# Designing a minibinder for an actinomycete ABM domain protein

The binder covers a surface where a helical stretch of the target runs through a short loop into a β-strand. The target is an ABM domain-containing protein from Actinomycetota, and the binder is a 75-residue minibinder.

Target sequence: MSESTAFRVMLRMQIKPGMEQDFERVWLEVGDSVTSHPANLGQWLSRSDEEGVYYIVSDWVSEPLFREFETSDRHLQHRQQLHPYRSGGSMTTMHVVAHLRGDGADVTHREWEAAR

Starting binder: MSEKAKIILFDGWYFDNPNKADDVLEKFLDRFPSLEEVEEALEEILEFMEERPEYFDEDEIEVAKEVLERVKALQ

In silico complex, binder last:
């Protein structure tokens, strides 16, 4: 099948001091409200070196489908579940134009899952 | 709701801190070139939030109202 380009959303989130572990747990627990959407291609949660800052990267089939998700009850409910943990944030969007898969992707899947 | 208002509301992590109303206003003025456009976007956002009180808490709505009041006062 042809490779598709994605619409990528990157959220920068400041998490309230002391709530970082609870945020990570809740994000994992409620994330299927996003990833079960047929237009969602997956998402990642990353800790930044900046204190209390996280980045969420969420890939979507297209910008219009993401924008319809934004006003949906599914998103509003998901947002409400994460809202108590954050004190601020911002969003950047981008259109993915190319992807080069690295050789390491085949070798390390079990190793990084085990290290969690 | 316009696409710009959607982006501002949902990128609008700025509405979740009542102490940041000045920062929110500054970001609106940076994104929109006229106070009339800022006012229009805020009214769309506030209407959307007020129609959905189960999804937006009182603090978020209060910040949006405070910023709208400031924009009206500047005109």

The target's helical stretch includes E63 through H83, R86 sits in the loop, and S87 through T93 form the strand, with L11 and M13 on another strand nearby. Every structure here, and every gain or loss in binding, is a computational estimate rather than a measurement. Each variant is compared with the working design, the best binder up to that point.

## The binder's first helix and the loop after it

Q: E3, in the binder's first helix, only grazes the target's R67. What would you expect from E3->R?

A: Expect stronger binding, probably. R3 packs against the target's E63 and forms a salt bridge with it, which seems to outweigh the like charge of R67 nearby. The binder's K6 also gains packing on R67 and a hydrogen bond to its backbone, while the binder's F56 loses contact with the target's R79. E3->R enters the working design.

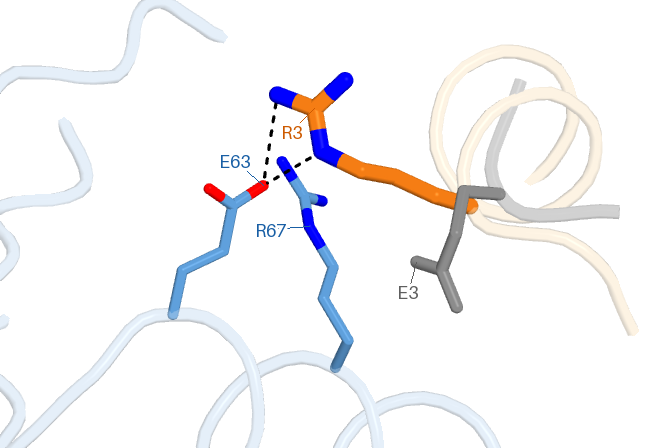
E3->R near the target's E63 and R67, with the old side chain in gray, the new one in orange and target residues in blue. These views use one predicted model apiece and draw its polar contacts as dashes; the text goes by what most predictions agree on, which may be fewer bonds.

Q: I8, in the same helix, has no steady contact with the target. What happens when the binder carries I8->D?

A: Binding probably deteriorates sharply, and the variant has no reliable pose. Target contacts do not explain this. Isoleucine may support the binder's own fold, where a charged aspartate, a poor helix former, would be disruptive. I8 stays.

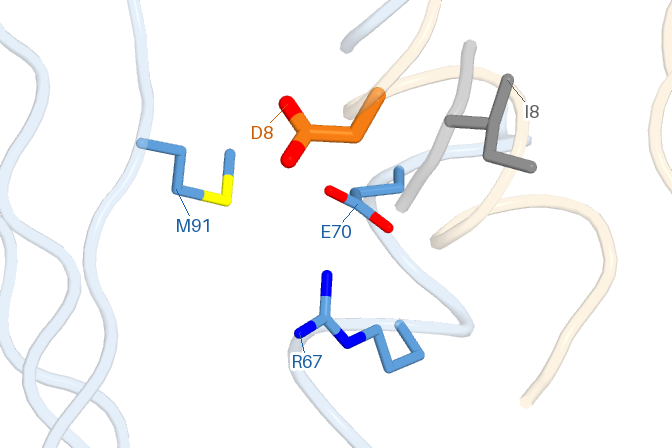
I8->D laid onto the working design's pose, with the target's R67, E70 and M91.

Q: The binder's loop residue W13 lies against the target's G88 and G89 and hydrogen-bonds to the G89 backbone. How does W13->G affect affinity?

A: Predicted affinity falls steeply, and the model cannot place the binder with confidence. The target's glycines leave the strand backbone exposed, a good resting place for a flat indole ring. Removing the ring presumably leaves that patch bare and loosens the loop. The mutation is dropped.

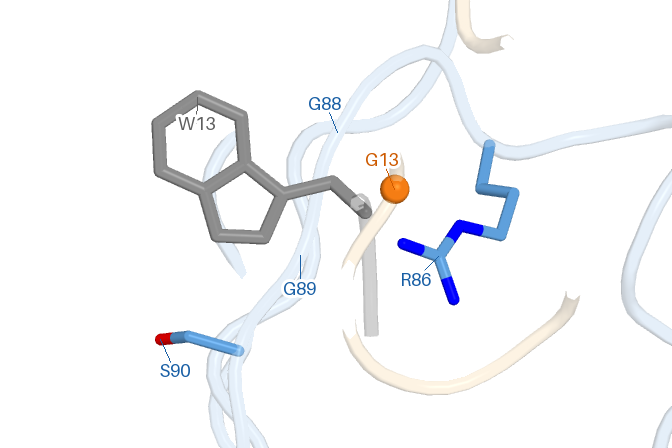
W13->G beside the target's R86, G88, G89 and S90.

## Around the target's L76

Q: F48, in the binder's third helix, rests on the target's T71 and L76. What would you expect from F48->Q?

A: Expect much weaker binding. No dependable pose emerges. A flexible, polar glutamine is probably a poor substitute for a broad ring against the target's leucine and threonine methyl group. The working design keeps F48.

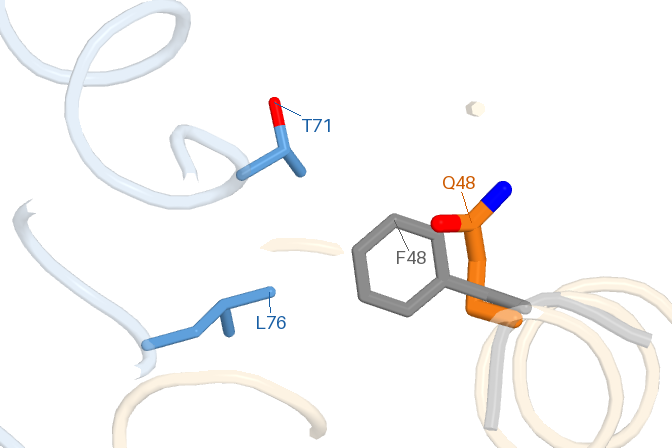
F48->Q superimposed on the working design's pose, with the target's T71 and L76.

Q: The binder's F10 reaches from the first helix to the target's E70, H75, L76 and R79. What happens to binding with F10->L?

A: It probably deteriorates, and the pose becomes uncertain. Leucine is still hydrophobic, so the position likely needs the size or flat shape of phenylalanine to span these residues. F10 is retained.

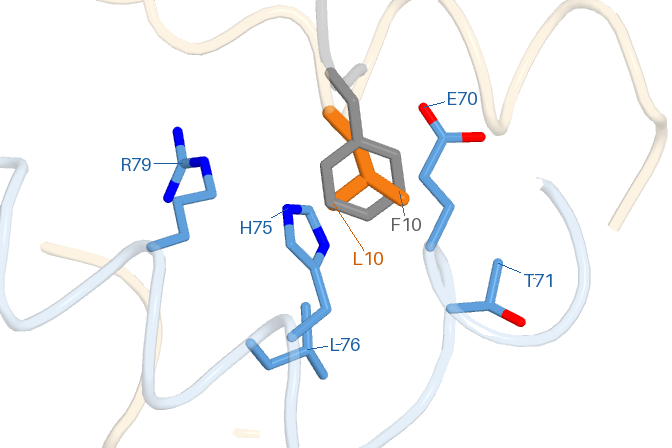
F10->L among the target's E70, T71, H75, L76 and R79.

Q: R52, in the loop after the binder's third helix, just brushes the target's L76. What is the effect of R52->K on affinity?

A: Predicted affinity increases. K52 forms a salt bridge with the target's D73, although the binder's F56 no longer packs on L76. Both arginine and lysine are positive, so the gain probably comes from where lysine can place its charge. R52->K joins E3->R in the working design.

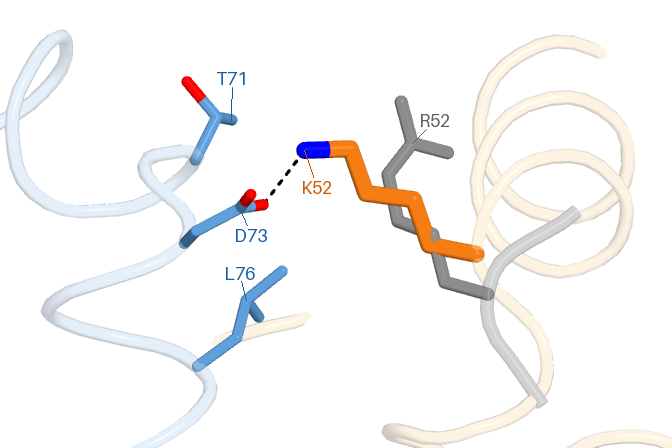
R52->K with the target's T71, D73 and L76.

Q: Y55, in the same binder loop, sits against the target's D73, L76 and Q77. What would you expect from Y55->W?

A: Expect a large loss of binding, with no trustworthy pose. Tryptophan remains aromatic but is wider and lacks the hydroxyl, and it may not fit the space along this target helix. Y55 stays.

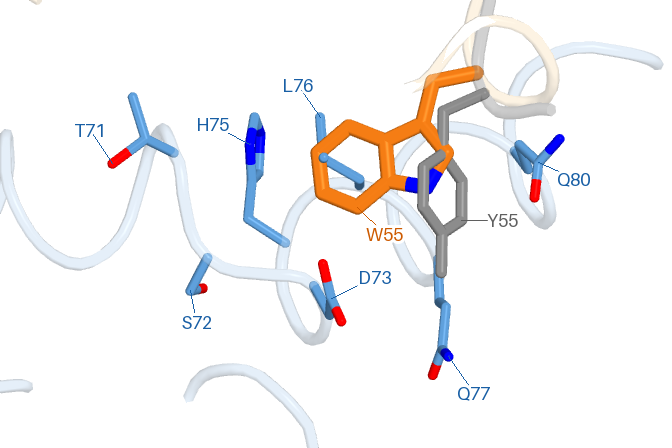
Y55->W overlaid on the working design's pose, near the target's D73, L76, Q77 and Q80.

## Opposite the target's R67 and R86

Q: With K52 in place, the binder's I8 still makes no lasting target contact. What happens to binding with I8->D now?

A: It probably deteriorates severely, again without a settled pose. A salt bridge gained elsewhere would be unlikely to repair a problem within the first helix, if that is the cause. The working design is unchanged.

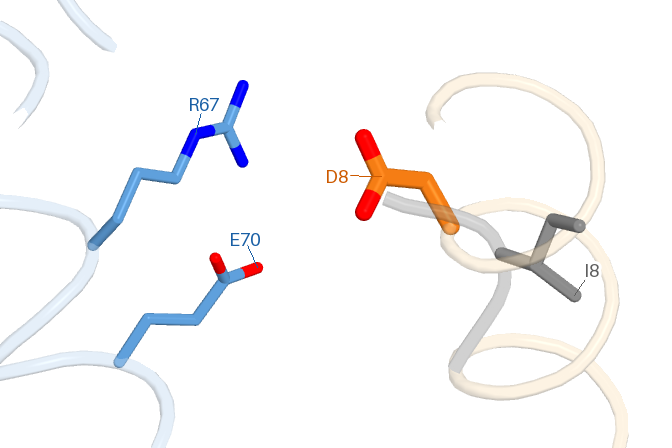
I8->D with the target's R67 and E70.

Q: The binder's D11 forms a salt bridge with the target's R67, close to the like-charged E70. It also packs on the target's M91, with a hydrogen bond between their backbones. How does D11->S affect affinity?

A: Computed affinity drops a long way, and the binder's placement is unclear. Serine removes the possible repulsion from E70, but it cannot make the salt bridge and offers M91 less surface. Those contacts appear to matter more, and D11 is kept.

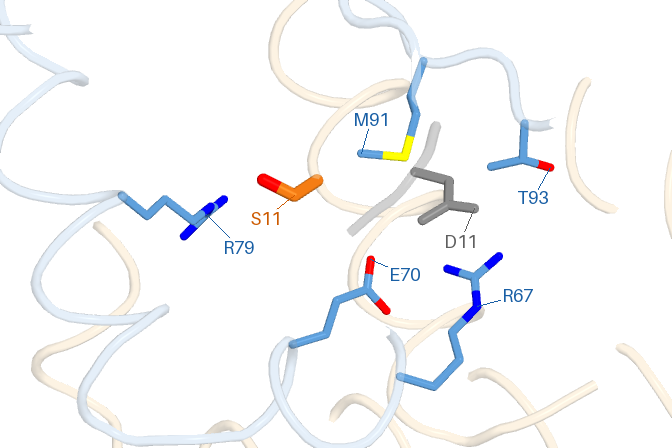
D11->S laid onto the working design's pose, with the target's R67, E70, R79, M91 and T93.

Q: The binder's W13 now packs against the target's R86, G88 and G89. What would you expect from W13->G in this setting?

A: Expect weaker binding, likely. A pose is found this time, but G13 hardly reaches those residues. The binder's E60 gains packing on the target's H83, while the binder's K6 loses its packing on R67. The new contact apparently cannot make up for the missing ring, so W13 remains.

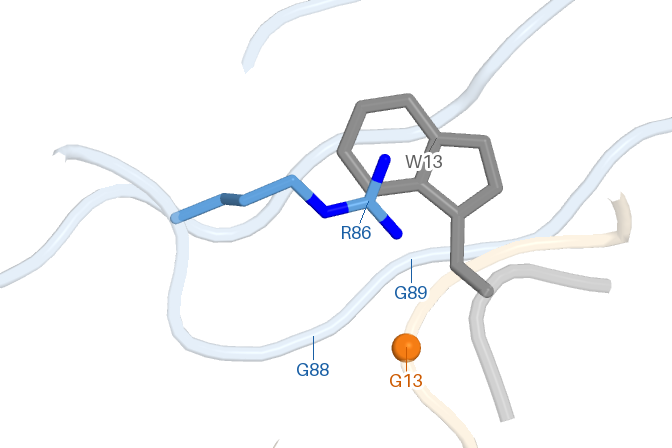
W13->G, with the previous binder laid onto the variant's pose, beside the target's R86, G88 and G89.

Q: D16, further along the same binder loop, makes only glancing contact with the target's R79. What happens to binding with D16->Q?

A: It probably improves greatly. Q16 packs on the target's R79 and H83 and hydrogen-bonds to H83 and R86. Giving up a negative charge near arginines might seem costly, but glutamine reaches further and its amide can both donate and accept hydrogen bonds, which may suit this spot better.

Other binder residues also gain: W13 packs on the target's S90, N17 hydrogen-bonds to the G89 backbone, and F56 returns to R79. D16->Q is carried forward with E3->R/R52->K.

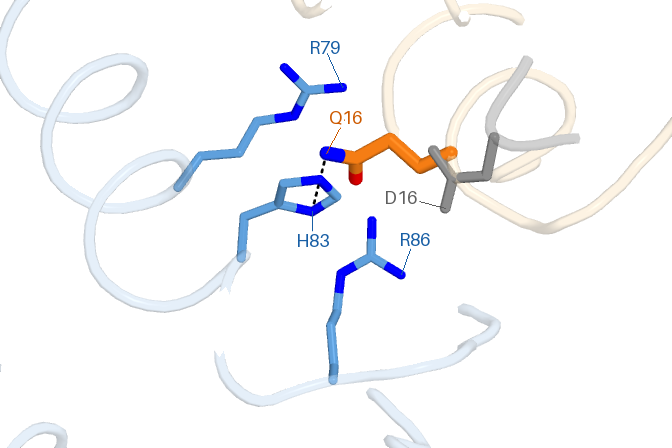
D16->Q with the target's R79, H83 and R86.

## Across the target's helices and strands

Q: In the working design with Q16, the binder's I8 continues to have no steady partner on the target. What is the effect of I8->D on affinity?

A: Predicted affinity decreases sharply, and no convincing pose appears. The same result in each setting fits a structural role inside the binder, though the contacts cannot confirm it. I8 is retained.

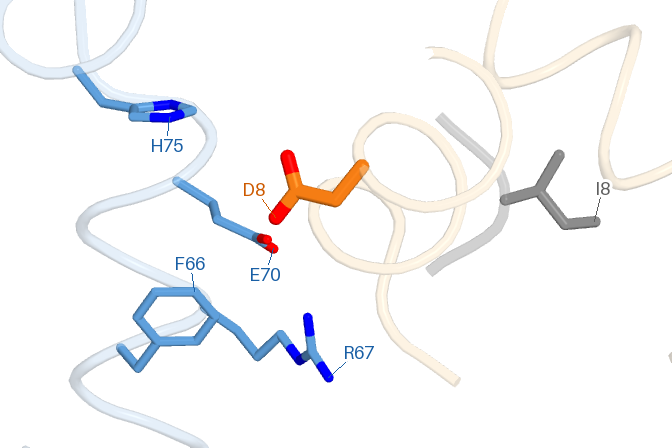
I8->D superimposed on the working design's pose, with the target's F66, R67, E70 and H75.

Q: The binder's D11 still pairs with the target's R67 and packs on M91, with E70 close by. What would you expect from D11->S here?

A: Expect far weaker binding, and an unresolved pose. D11 touches both the target's helical stretch and its strand, and the contacts around Q16 do not seem to replace that link. The mutation is set aside.

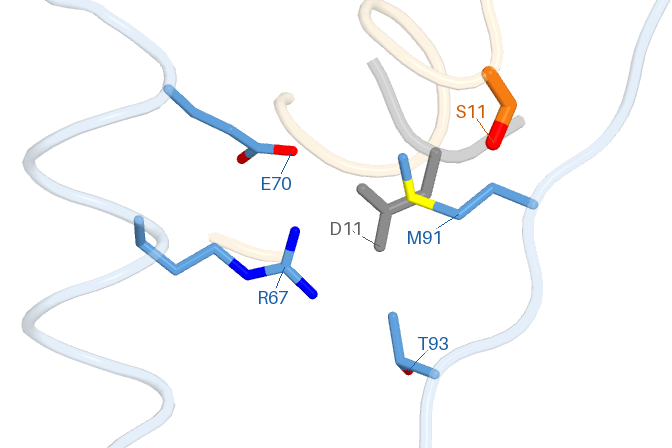
D11->S overlaid on the working design's pose, with the target's R67, E70, M91 and T93.

Q: The binder's F10 lies against the target's E70, H75, L76 and R79, the last of which Q16 also touches. What happens to binding with F10->L?

A: It probably deteriorates badly, a larger setback than this mutation gave earlier, and the pose is again in doubt. The smaller, branched leucine likely leaves this part of the interface underfilled. F10 stays.

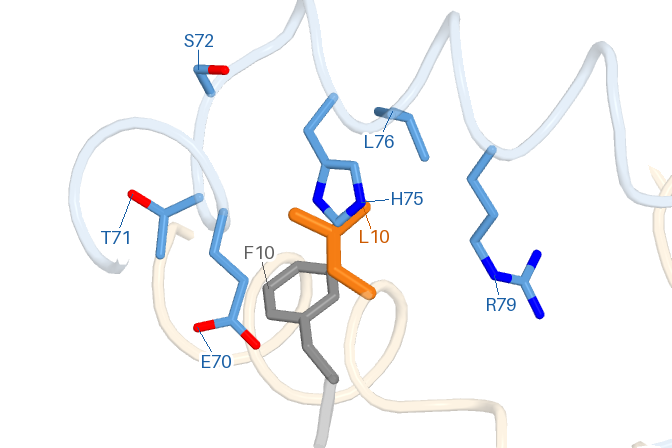
F10->L among the target's E70, T71, S72, H75, L76 and R79.

Q: The binder's W13 now covers the target's L11, M13, R86, G88, G89 and S90. How does W13->G affect affinity?

A: Modelled affinity falls heavily. G13 keeps only a light touch on R86 and G89. The binder also loses the salt bridge from D11 to R67, the packing of Q16 on R79 and the hydrogen bond from N17 to G89. This suggests that the tryptophan holds its neighbours in position as well as covering the strands. W13 is kept.

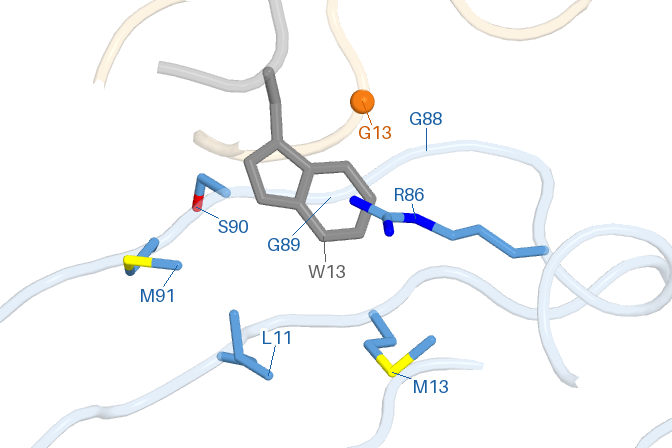
W13->G with the target's L11, M13, R86, G88, G89, S90 and M91.

Q: The binder's F48 packs on the target's T71 and L76. What would you expect from F48->L?

A: Expect much weaker binding. L48 still meets L76 but loses T71, and the binder shifts. Its R3 loses the salt bridge to E63, and its K6 leaves R67 to pair with E70. The binder's L9 gains a backbone hydrogen bond to R79 and K52 packs on D73, without making up the deficit.

Since glutamine also scores poorly here, the position probably needs the breadth of the ring and not just a hydrophobic side chain. F48 remains.

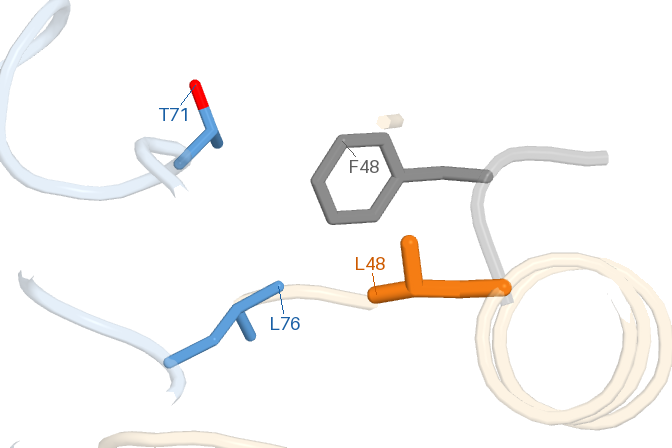
F48->L beside the target's T71 and L76.

## The whole interface

The best design carries E3->R/D16->Q/R52->K. It is predicted to bind far better than the starting binder, and its interface is modelled with confidence.

Final binder: MSRKAKIILFDGWYFQNPNKADDVLEKFLDRFPSLEEVEEALEEILEFMEEKPEYFDEDEIEVAKEVLERVKALQ

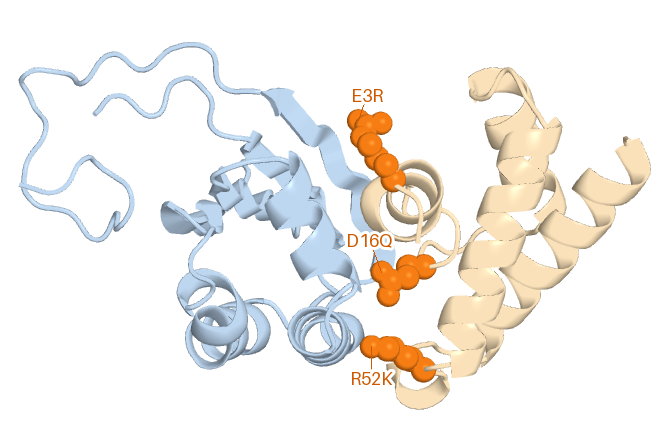
The final complex, with the target in pale blue, the binder in pale orange and the side chains of E3->R/D16->Q/R52->K as orange spheres.

The predictions favor an interface carried by the binder's aromatic residues: F10 against the target's E70, H75, L76 and R79, F48 on T71 and L76, Y55 along D73 to Q80, and W13 over the glycine-rich strand. Around these, they favor well-placed polar side chains on the binder: R3 for the target's E63, D11 for R67, K52 for D73, and Q16 for H83 and R86.

They argue against shrinking the rings at binder positions 10, 13 and 48, enlarging Y55 to tryptophan, or trading D11 for serine. They also disfavor aspartate in place of the binder's I8, even though that residue makes no steady contact with the target.